# Mutational analysis of an antibody Fv against a Chloroflexota nucleotidyltransferase domain-containing protein

The surface covered by the binder spans helices, strands and loops, and mixes exposed hydrophobic side chains with polar and charged ones. It belongs to a nucleotidyltransferase domain-containing protein from a Chloroflexota bacterium, and the starting antibody Fv meets it through the heavy chain. All structures and changes in binding described here are predictions, not measurements.

Target sequence: MQSDASAMISEAKHAILEKAGKHVRLLVLYGSEARREATPESDIDLLVVLDVRDASAEQLMEDAVYDVMWKHGFPRLVSLCFMTAGDFQRQSQRGYSFVRNVEEEGIVLWQAA

Starting Fv: VH: QVQLVQSGAEVKKPGSSVKVSCKASGGSISRLAISWVRQAPGQGLEWMGWIIAIIDAINYAQKFQGRVIITADESSNTAYMELNSLKSEDTAVYYCAKIKAHYSWEAREQRLIALEIWGQGTMVTVSS VL: DIVLTQTPLSLPVSLGDQASISCRSSQSLLDSGGNNWLHWYLQKPGQSPKLLIYKASNRYSGVPDRFSGSGSGTDFTLKISRVEAEDLGVYFCSQSLSNESFTFGAGTKLELK

Modelled complex:
Amino acid sequence: MQSDASAMISEAKHAILEKAGKHVRLLVLYGSEARREATPESDIDLLVVLDVRDASAEQLMEDAVYDVMWKHGFPRLVSLCFMTAGDFQRQSQRGYSFVRNVEEEGIVLWQAA
Amino acid sequence: QVQLVQSGAEVKKPGSSVKVSCKASGGSISRLAISWVRQAPGQGLEWMGWIIAIIDAINYAQKFQGRVIITADESSNTAYMELNSLKSEDTAVYYCAKIKAHYSWEAREQRLIALEIWGQGTMVTVSS
Amino acid sequence: DIVLTQTPLSLPVSLGDQASISCRSSQSLLDSGGNNWLHWYLQKPGQSPKLLIYKASNRYSGVPDRFSGSGSGTDFTLKISRVEAEDLGVYFCSQSLSNESFTFGAGTKLELK
């Protein structure tokens, strides 16, 4: 049913939520071209929307996702982008292209209730 | 651009099952929201269910709950719809389609909206 | 279930005519964000349906500008400003207010007089 990449993304989601889930408001799989310039087709871009920026928690999530990629032999690279819920809301209200593309093309992997 | 190519026409007897395939190109099936819709001869469209394999999300229309199984196989980049316990009224063209998704931050909702890219259809005829 | 009622069920035209097709919903399709979750498809003879209009008024990529959608809430209209032979077929409206139920109108057959 799932390939190594799909299993890797599922594990990355769970690892992110395990390490910092109480601070995560939204986790979205989005296209690499949603922000600005083309990236390699193999990259997997995840947006992590947090209550607040927290360098320690962000590093834990980066490390956990790296470990997941290593376990799967790096079939594709997973890239994390962090932003606060406040910034997401402001950019959504202003119609900025990155957040608009996330809303139009992204697949929500998880969101807080 | 994503393209969806379906398996060929099938003739089935009542009580049997059919499994229709939907192969994607130009994108990964697991990262797509895929809907299944059917159309009986000379009739309108009827939604059967959808799948988003990357998040293990599947939803079936109430009418087909218990008879339909929708799956995806990432290694073959193919989605499947299996309909069991076929009856003559299941004679129809079966379509897969990519769903255009939309996430609303204000509503905290991911909405599956329009069927933007359609397969060519698979005629399934159920006759004695 | 949300019921969509299309009128007329059959619309005979001459080429070059303006055509207008109505879709009425049993419930409002307007959400709190100002989006109307009503869509239009054309199915030409022997072909699969194709998306024309999404969210009431947005033309899908490649759809000629002679097609326009309008309306809000429960009443929606698809207009064709100048019917061409390639426009003949059956038009369906559909709604996607909930991810758990998608419904279609019965269709409007646009055909030559």

Residues are numbered sequentially along each chain, rather than by an antibody convention. Each mutant is made from the running best and compared with it.

## 1. Heavy L32W/K98D

Neither heavy L32 in CDR-H1 nor heavy K98 in CDR-H3 has a stable target contact at the start. With both mutated, predicted binding is stronger, and this mutant becomes the running best.

Heavy W32 lies against target R36, and heavy D98 forms a salt bridge with the same arginine. The pose shifts: heavy R31 leaves target L29 and the like-charged R76 to meet target S6 and E33. An aromatic face and a carboxylate plausibly suit arginine better than leucine and lysine do, although their contributions cannot be separated.

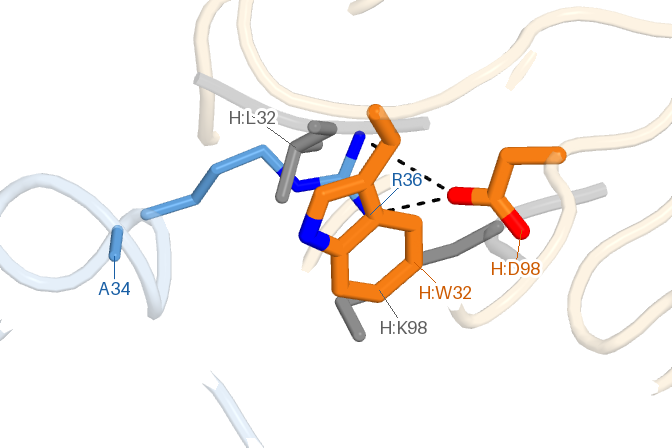
Heavy L32W/K98D beside target A34 and R36, with old side chains in gray, new ones in orange and target residues in blue. Throughout, dashed lines are the polar contacts of just the one model drawn; the text counts only contacts that most of the models share.

## 2. Heavy G27Q/E109Q

Heavy G27 in CDR-H1 grazes target Q2 and R36, while heavy E109 in CDR-H3 only brushes target Q111. The double mutant ranks far lower and is set aside.

Heavy Q27 contacts target R36 and hydrogen-bonds to the backbone of target A38, whereas heavy Q109 has no lasting partner. Salt bridges appear from heavy E116 to target R36 and from light K55 to target E104, but heavy R31 loses contact with R36. These contacts, mostly gains, do not explain the decline. The loop may need glycine's backbone freedom.

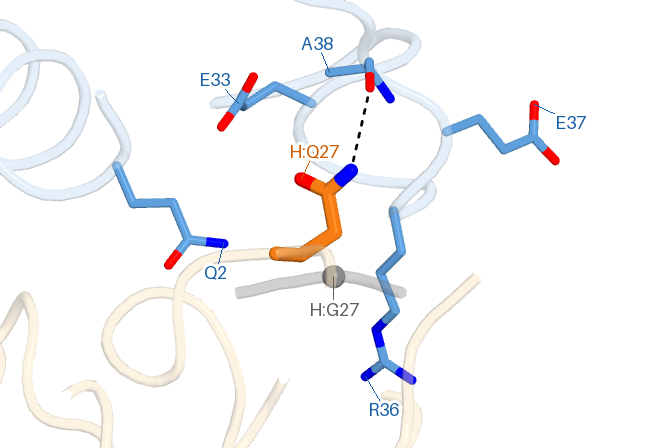
Heavy G27Q with target Q2, E33, R36, E37 and A38.

## 3. Heavy W32L/H102K

Heavy W32, which rests on target R36, reverts to leucine, and heavy H102 in CDR-H3, which rests on target E104, becomes lysine. The modelled interaction gets much weaker, and the running best stands.

The Fv cannot be placed reliably, so no new contacts can be read. Losing the aromatic cover of target R36 is a possible cause, but the lysine may also be at fault despite its acidic neighbour.

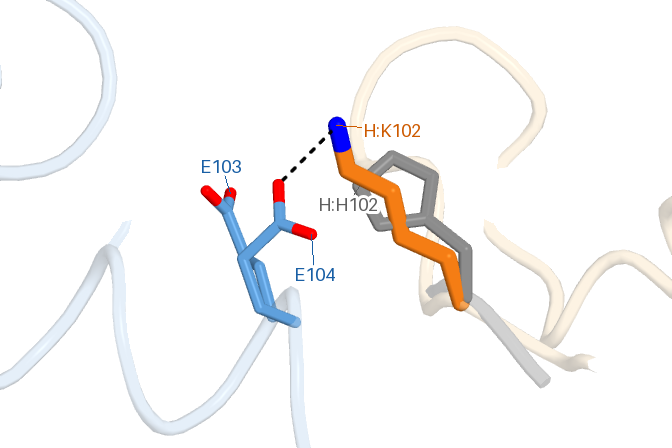
Heavy H102K with target E103 and E104.

## 4. Heavy G27R/I55L/S104D/I117V

Heavy I55 in CDR-H2 sits against target L109. Heavy G27 skims target Q2 and R36; in CDR-H3, heavy S104 skims target E103 and heavy I117 has no regular partner. Predicted binding is far weaker, so none of the mutations is kept.

No dependable binding mode emerges. Arginine near target R36 and aspartate near target E103 could each introduce repulsion, though neither is tested alone.

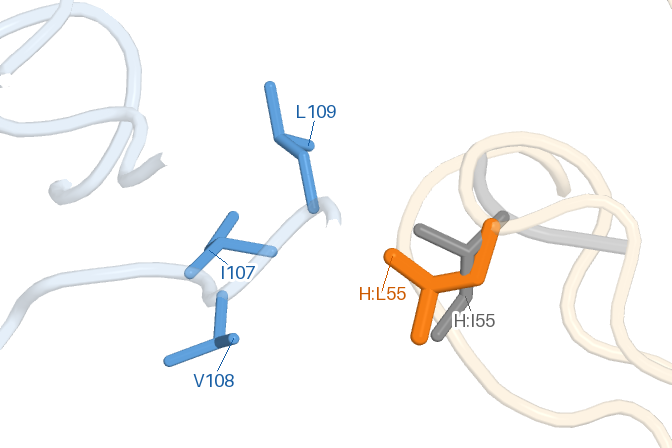
Heavy I55L with target I107, V108 and L109.

## 5. Heavy S28Q/Q110M

Heavy S28 in CDR-H1 lies at the fringe of target Q2, S6 and R36. Heavy Q110 in CDR-H3 contacts target V108 and hydrogen-bonds to its backbone. This pair of mutations ranks far below the running best.

The geometry of the complex becomes uncertain. Methionine cannot reproduce the amide's hydrogen bond, which is a plausible cost, and the longer side chain at heavy position 28 may add another.

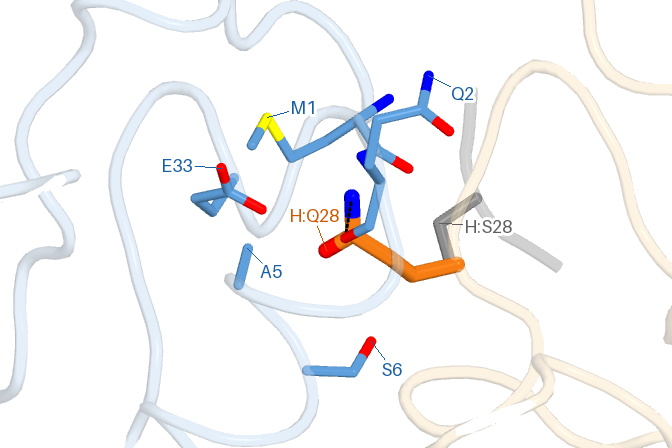
Heavy S28Q with target M1, Q2, A5, S6 and E33.

## 6. Heavy W32K/H102Y/Y103W/S104N

Heavy W32 covers target R36, heavy H102 meets target E104, and heavy S104 grazes target E103. Heavy Y103 nestles among target L26, E103, V108 and Q111, with a hydrogen bond to Q111 and a backbone pairing with E103. Replacing all four makes the modelled interaction much weaker.

Without a trustworthy pose, the cause is conjectural. Lysine brings positive charge toward target R36, and three consecutive larger residues may crowd CDR-H3.

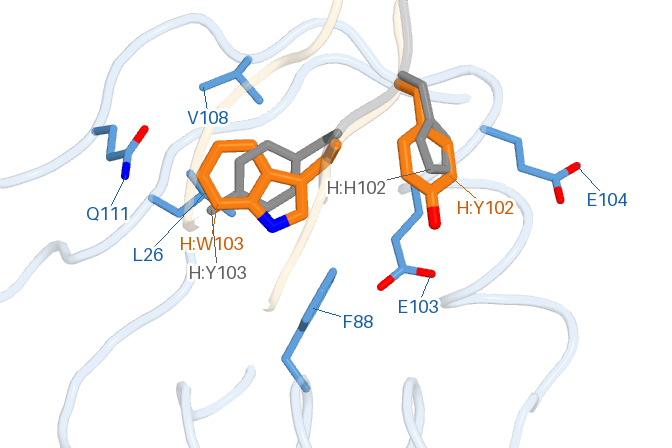
Heavy H102Y/Y103W with target L26, F88, E103, E104, V108 and Q111.

## 7. Heavy D98L/W105F

Heavy D98 supplies the salt bridge to target R36. Heavy W105 in CDR-H3 spreads across target L26, V49, A85, F88 and Q89, and its backbone hydrogen-bonds to target E103. The mutant ranks far lower and is discarded.

Its position on the target is unresolved. Leucine cannot pair with a charge, and phenylalanine offers less surface than tryptophan, so two separate anchors may be compromised together.

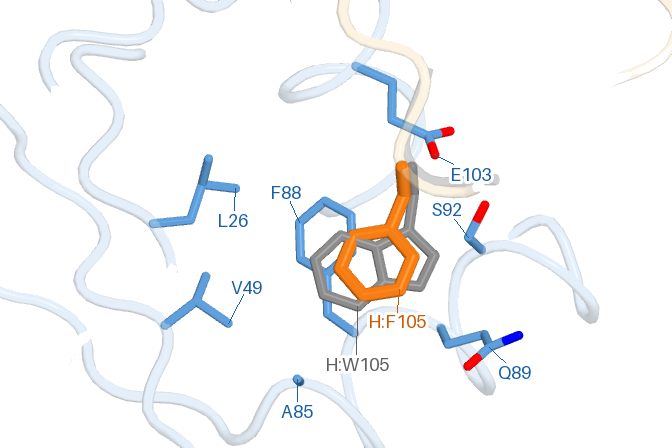
Heavy W105F with target L26, V49, A85, F88 and Q89.

## 8. Heavy G26A/S28T/D98Y/R108K

In CDR-H1, heavy G26 and S28 lightly touch target R36, with S28 also near target Q2 and S6. Heavy D98 pairs with R36, and heavy R108 in CDR-H3 makes a backbone hydrogen bond to target Q111. Predicted binding is much weaker after these mutations, leaving the running best unchanged.

The prediction settles on no clear arrangement. As in mutant 7, the carboxylate facing target R36 is removed, making it a reasonable but unproven suspect.

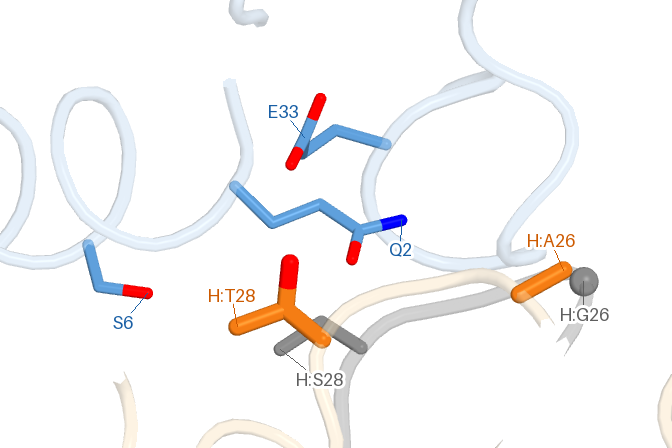
Heavy G26A/S28T, laid onto the earlier design's pose, with target Q2, S6 and E33.

## 9. Heavy A101K and light Y60F

Heavy A101 in CDR-H3 has only glancing contact with target E103 and E104, and framework residue light Y60 has no persistent contact. The mutant ranks higher, and both mutations are carried forward.

Heavy K101 brushes the same glutamates as well as target G106 and I107, while light F60 stays out of the interface. Heavy V2 loses a contact with target R36, and heavy W105 loses its backbone bond to target E103. The contacts do not account for the gain, although loose attraction between lysine and the glutamates is conceivable.

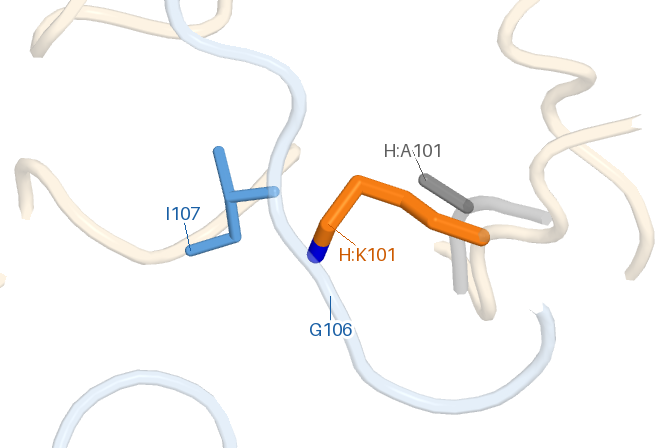
Heavy A101K with target G106 and I107.

## 10. Heavy A33V/I52L/I99L/K101M

Heavy A33, I52 and I99, in CDR-H1, H2 and H3 respectively, lack stable target contacts, and heavy K101 only skirts target E103, E104, G106 and I107. The modelled interaction gets stronger, making this mutant the running best.

Heavy M101 now packs against target I107, which heavy L52 also just reaches. Heavy H102 gains a hydrogen bond to the backbone of target E103, heavy W105 recovers its bond to that residue, and heavy E74 contacts target S3. Methionine probably suits the exposed isoleucine, and a positive charge here appears dispensable. The other mutations may help by adjusting loop packing.

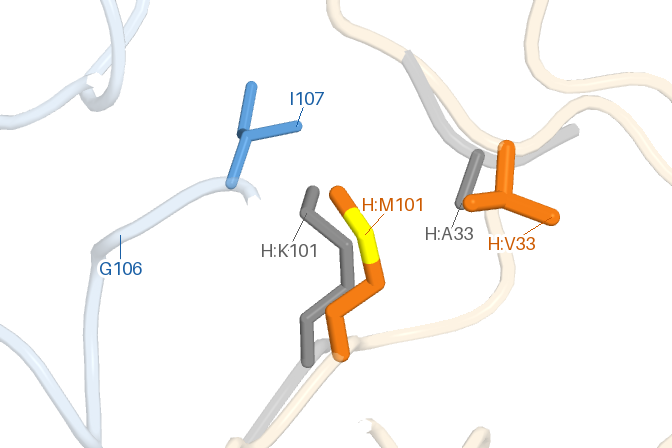
Heavy A33V/K101M with target G106 and I107.

## 11. Heavy R31K/I54A/D98E/R108L

Heavy R31 in CDR-H1 hydrogen-bonds to target S6, forms a salt bridge with target E33 and contacts target R36 and I107. Heavy I54 in CDR-H2 covers target S6, I9 and L109. Heavy D98 pairs with target R36, while heavy R108 bonds to target Q111 but lies near the like-charged target R25. Together, the mutations make predicted binding far weaker.

No credible pose remains. Alanine gives up hydrophobic surface, and lysine and glutamate preserve charge while changing reach and geometry. Such costs apparently outweigh any relief of repulsion at target R25.

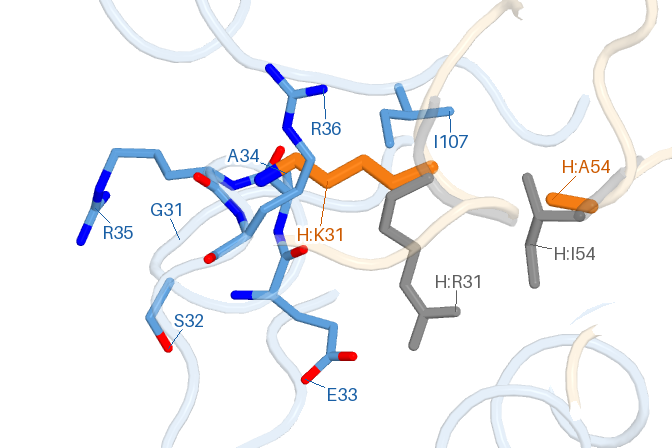
Heavy R31K/I54A, laid onto the earlier design's pose, with target E33, R36 and I107 among the residues drawn.

## 12. Heavy Y103W/W105L

Heavy Y103 and W105 share the largely hydrophobic patch around target L26, and hydrogen-bond to target Q111 and Q89 respectively. The mutant ranks much lower, so both original residues stay.

Heavy W103 keeps the backbone pairing with target E103 and reaches target F88, but loses Q111. Heavy L105 retains only target A85 and F88. Elsewhere, heavy I54 and E74 lose packing against target S6 and S3 respectively. Poorer filling of the patch and the lost hydrogen bonds are the likely reasons.

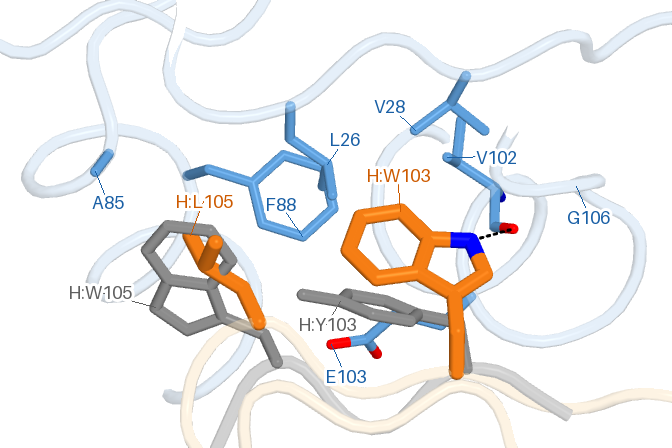
Heavy Y103W/W105L with target L26, A85, F88 and E103.

## 13. Heavy S28E/S30T/R31Y/D98S

Heavy S28 grazes target S6, to which heavy S30 and R31 both hydrogen-bond. Heavy R31 and D98 form salt bridges with target E33 and R36 respectively. The modelled interaction gets weaker, and the running best is retained.

Heavy E28 hydrogen-bonds to target S3, and heavy T30 preserves the bond to S6. Heavy Y31 lies against target S6, I9, L29, E33 and I107 and hydrogen-bonds to E33, while heavy S98 scarcely reaches R36. Heavy I54 loses target I9, and heavy E74 loses its packing on target S3. The new contacts seem insufficient to replace both salt bridges.

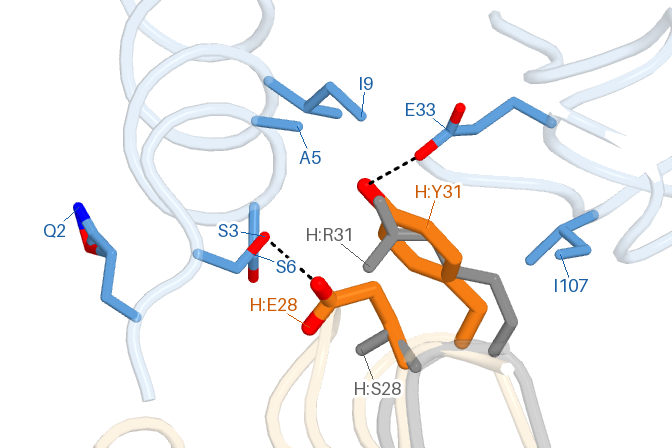
Heavy S28E/R31Y with target S3, S6, I9, E33 and I107.

## 14. Heavy I55Y/Y103T

Heavy I55 leans on target L109, and heavy Y103 engages target L26, E103, V108 and Q111. With both replaced, the design ranks far lower.

The Fv has no well-defined placement. Threonine is probably too short to fill the tyrosine's site, and a ring at heavy position 55 may fit poorly.

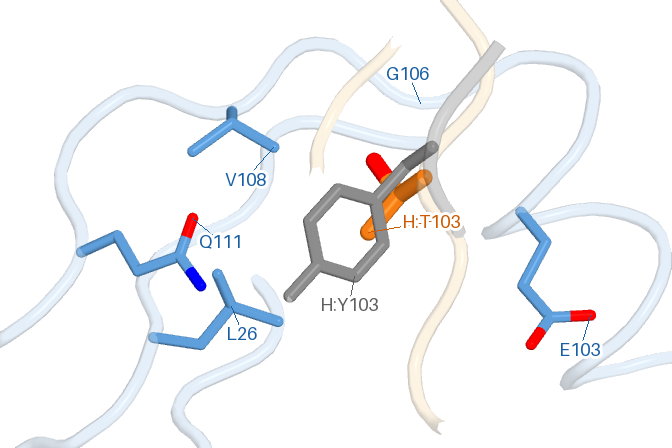
Heavy Y103T with target L26, E103, G106, V108 and Q111.

## The resulting design and the target's preferences

The overall best is mutant 10, which carries heavy L32W/A33V/I52L/K98D/I99L/A101M and light Y60F. Its predicted binding is far stronger than that of the starting Fv, and its interface is modelled with confidence.

Final Fv: VH: QVQLVQSGAEVKKPGSSVKVSCKASGGSISRWVISWVRQAPGQGLEWMGWILAIIDAINYAQKFQGRVIITADESSNTAYMELNSLKSEDTAVYYCADLKMHYSWEAREQRLIALEIWGQGTMVTVSS VL: DIVLTQTPLSLPVSLGDQASISCRSSQSLLDSGGNNWLHWYLQKPGQSPKLLIYKASNRFSGVPDRFSGSGSGTDFTLKISRVEAEDLGVYFCSQSLSNESFTFGAGTKLELK

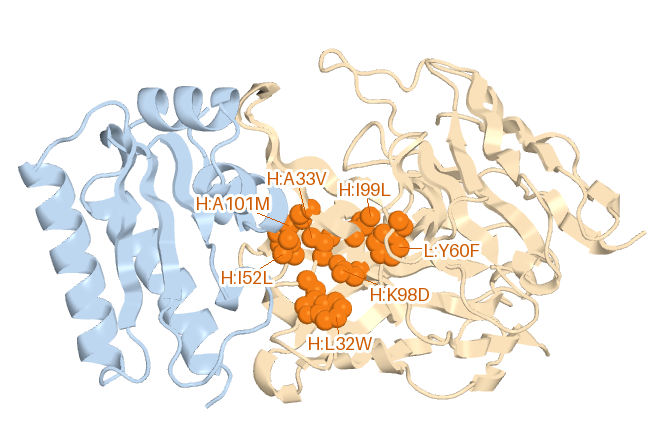
The whole final complex, with the target in pale blue, the binder in pale orange and side chains that differ from the start as orange spheres.

The predictions favor large aromatic residues in CDR-H3: heavy W105 over target L26, V49, A85 and F88, and heavy Y103 beside it, bonded to target E103 and Q111. At the charged patch, they favor heavy W32 and D98 around target R36, with heavy R31 paired to target E33. Nonpolar side chains at heavy M101, I54 and I55 cover target I107, I9 and L109, while heavy H102 and Q110 hydrogen-bond to the target backbone.

Mutants that shrink the aromatic anchors, remove the salt bridges or replace heavy G27 all rank lower, although each carries other mutations that may share the blame. On this surface, the predictions favor preserving shape and charge pairing together, and disfavor trading either for extra contacts at the rim.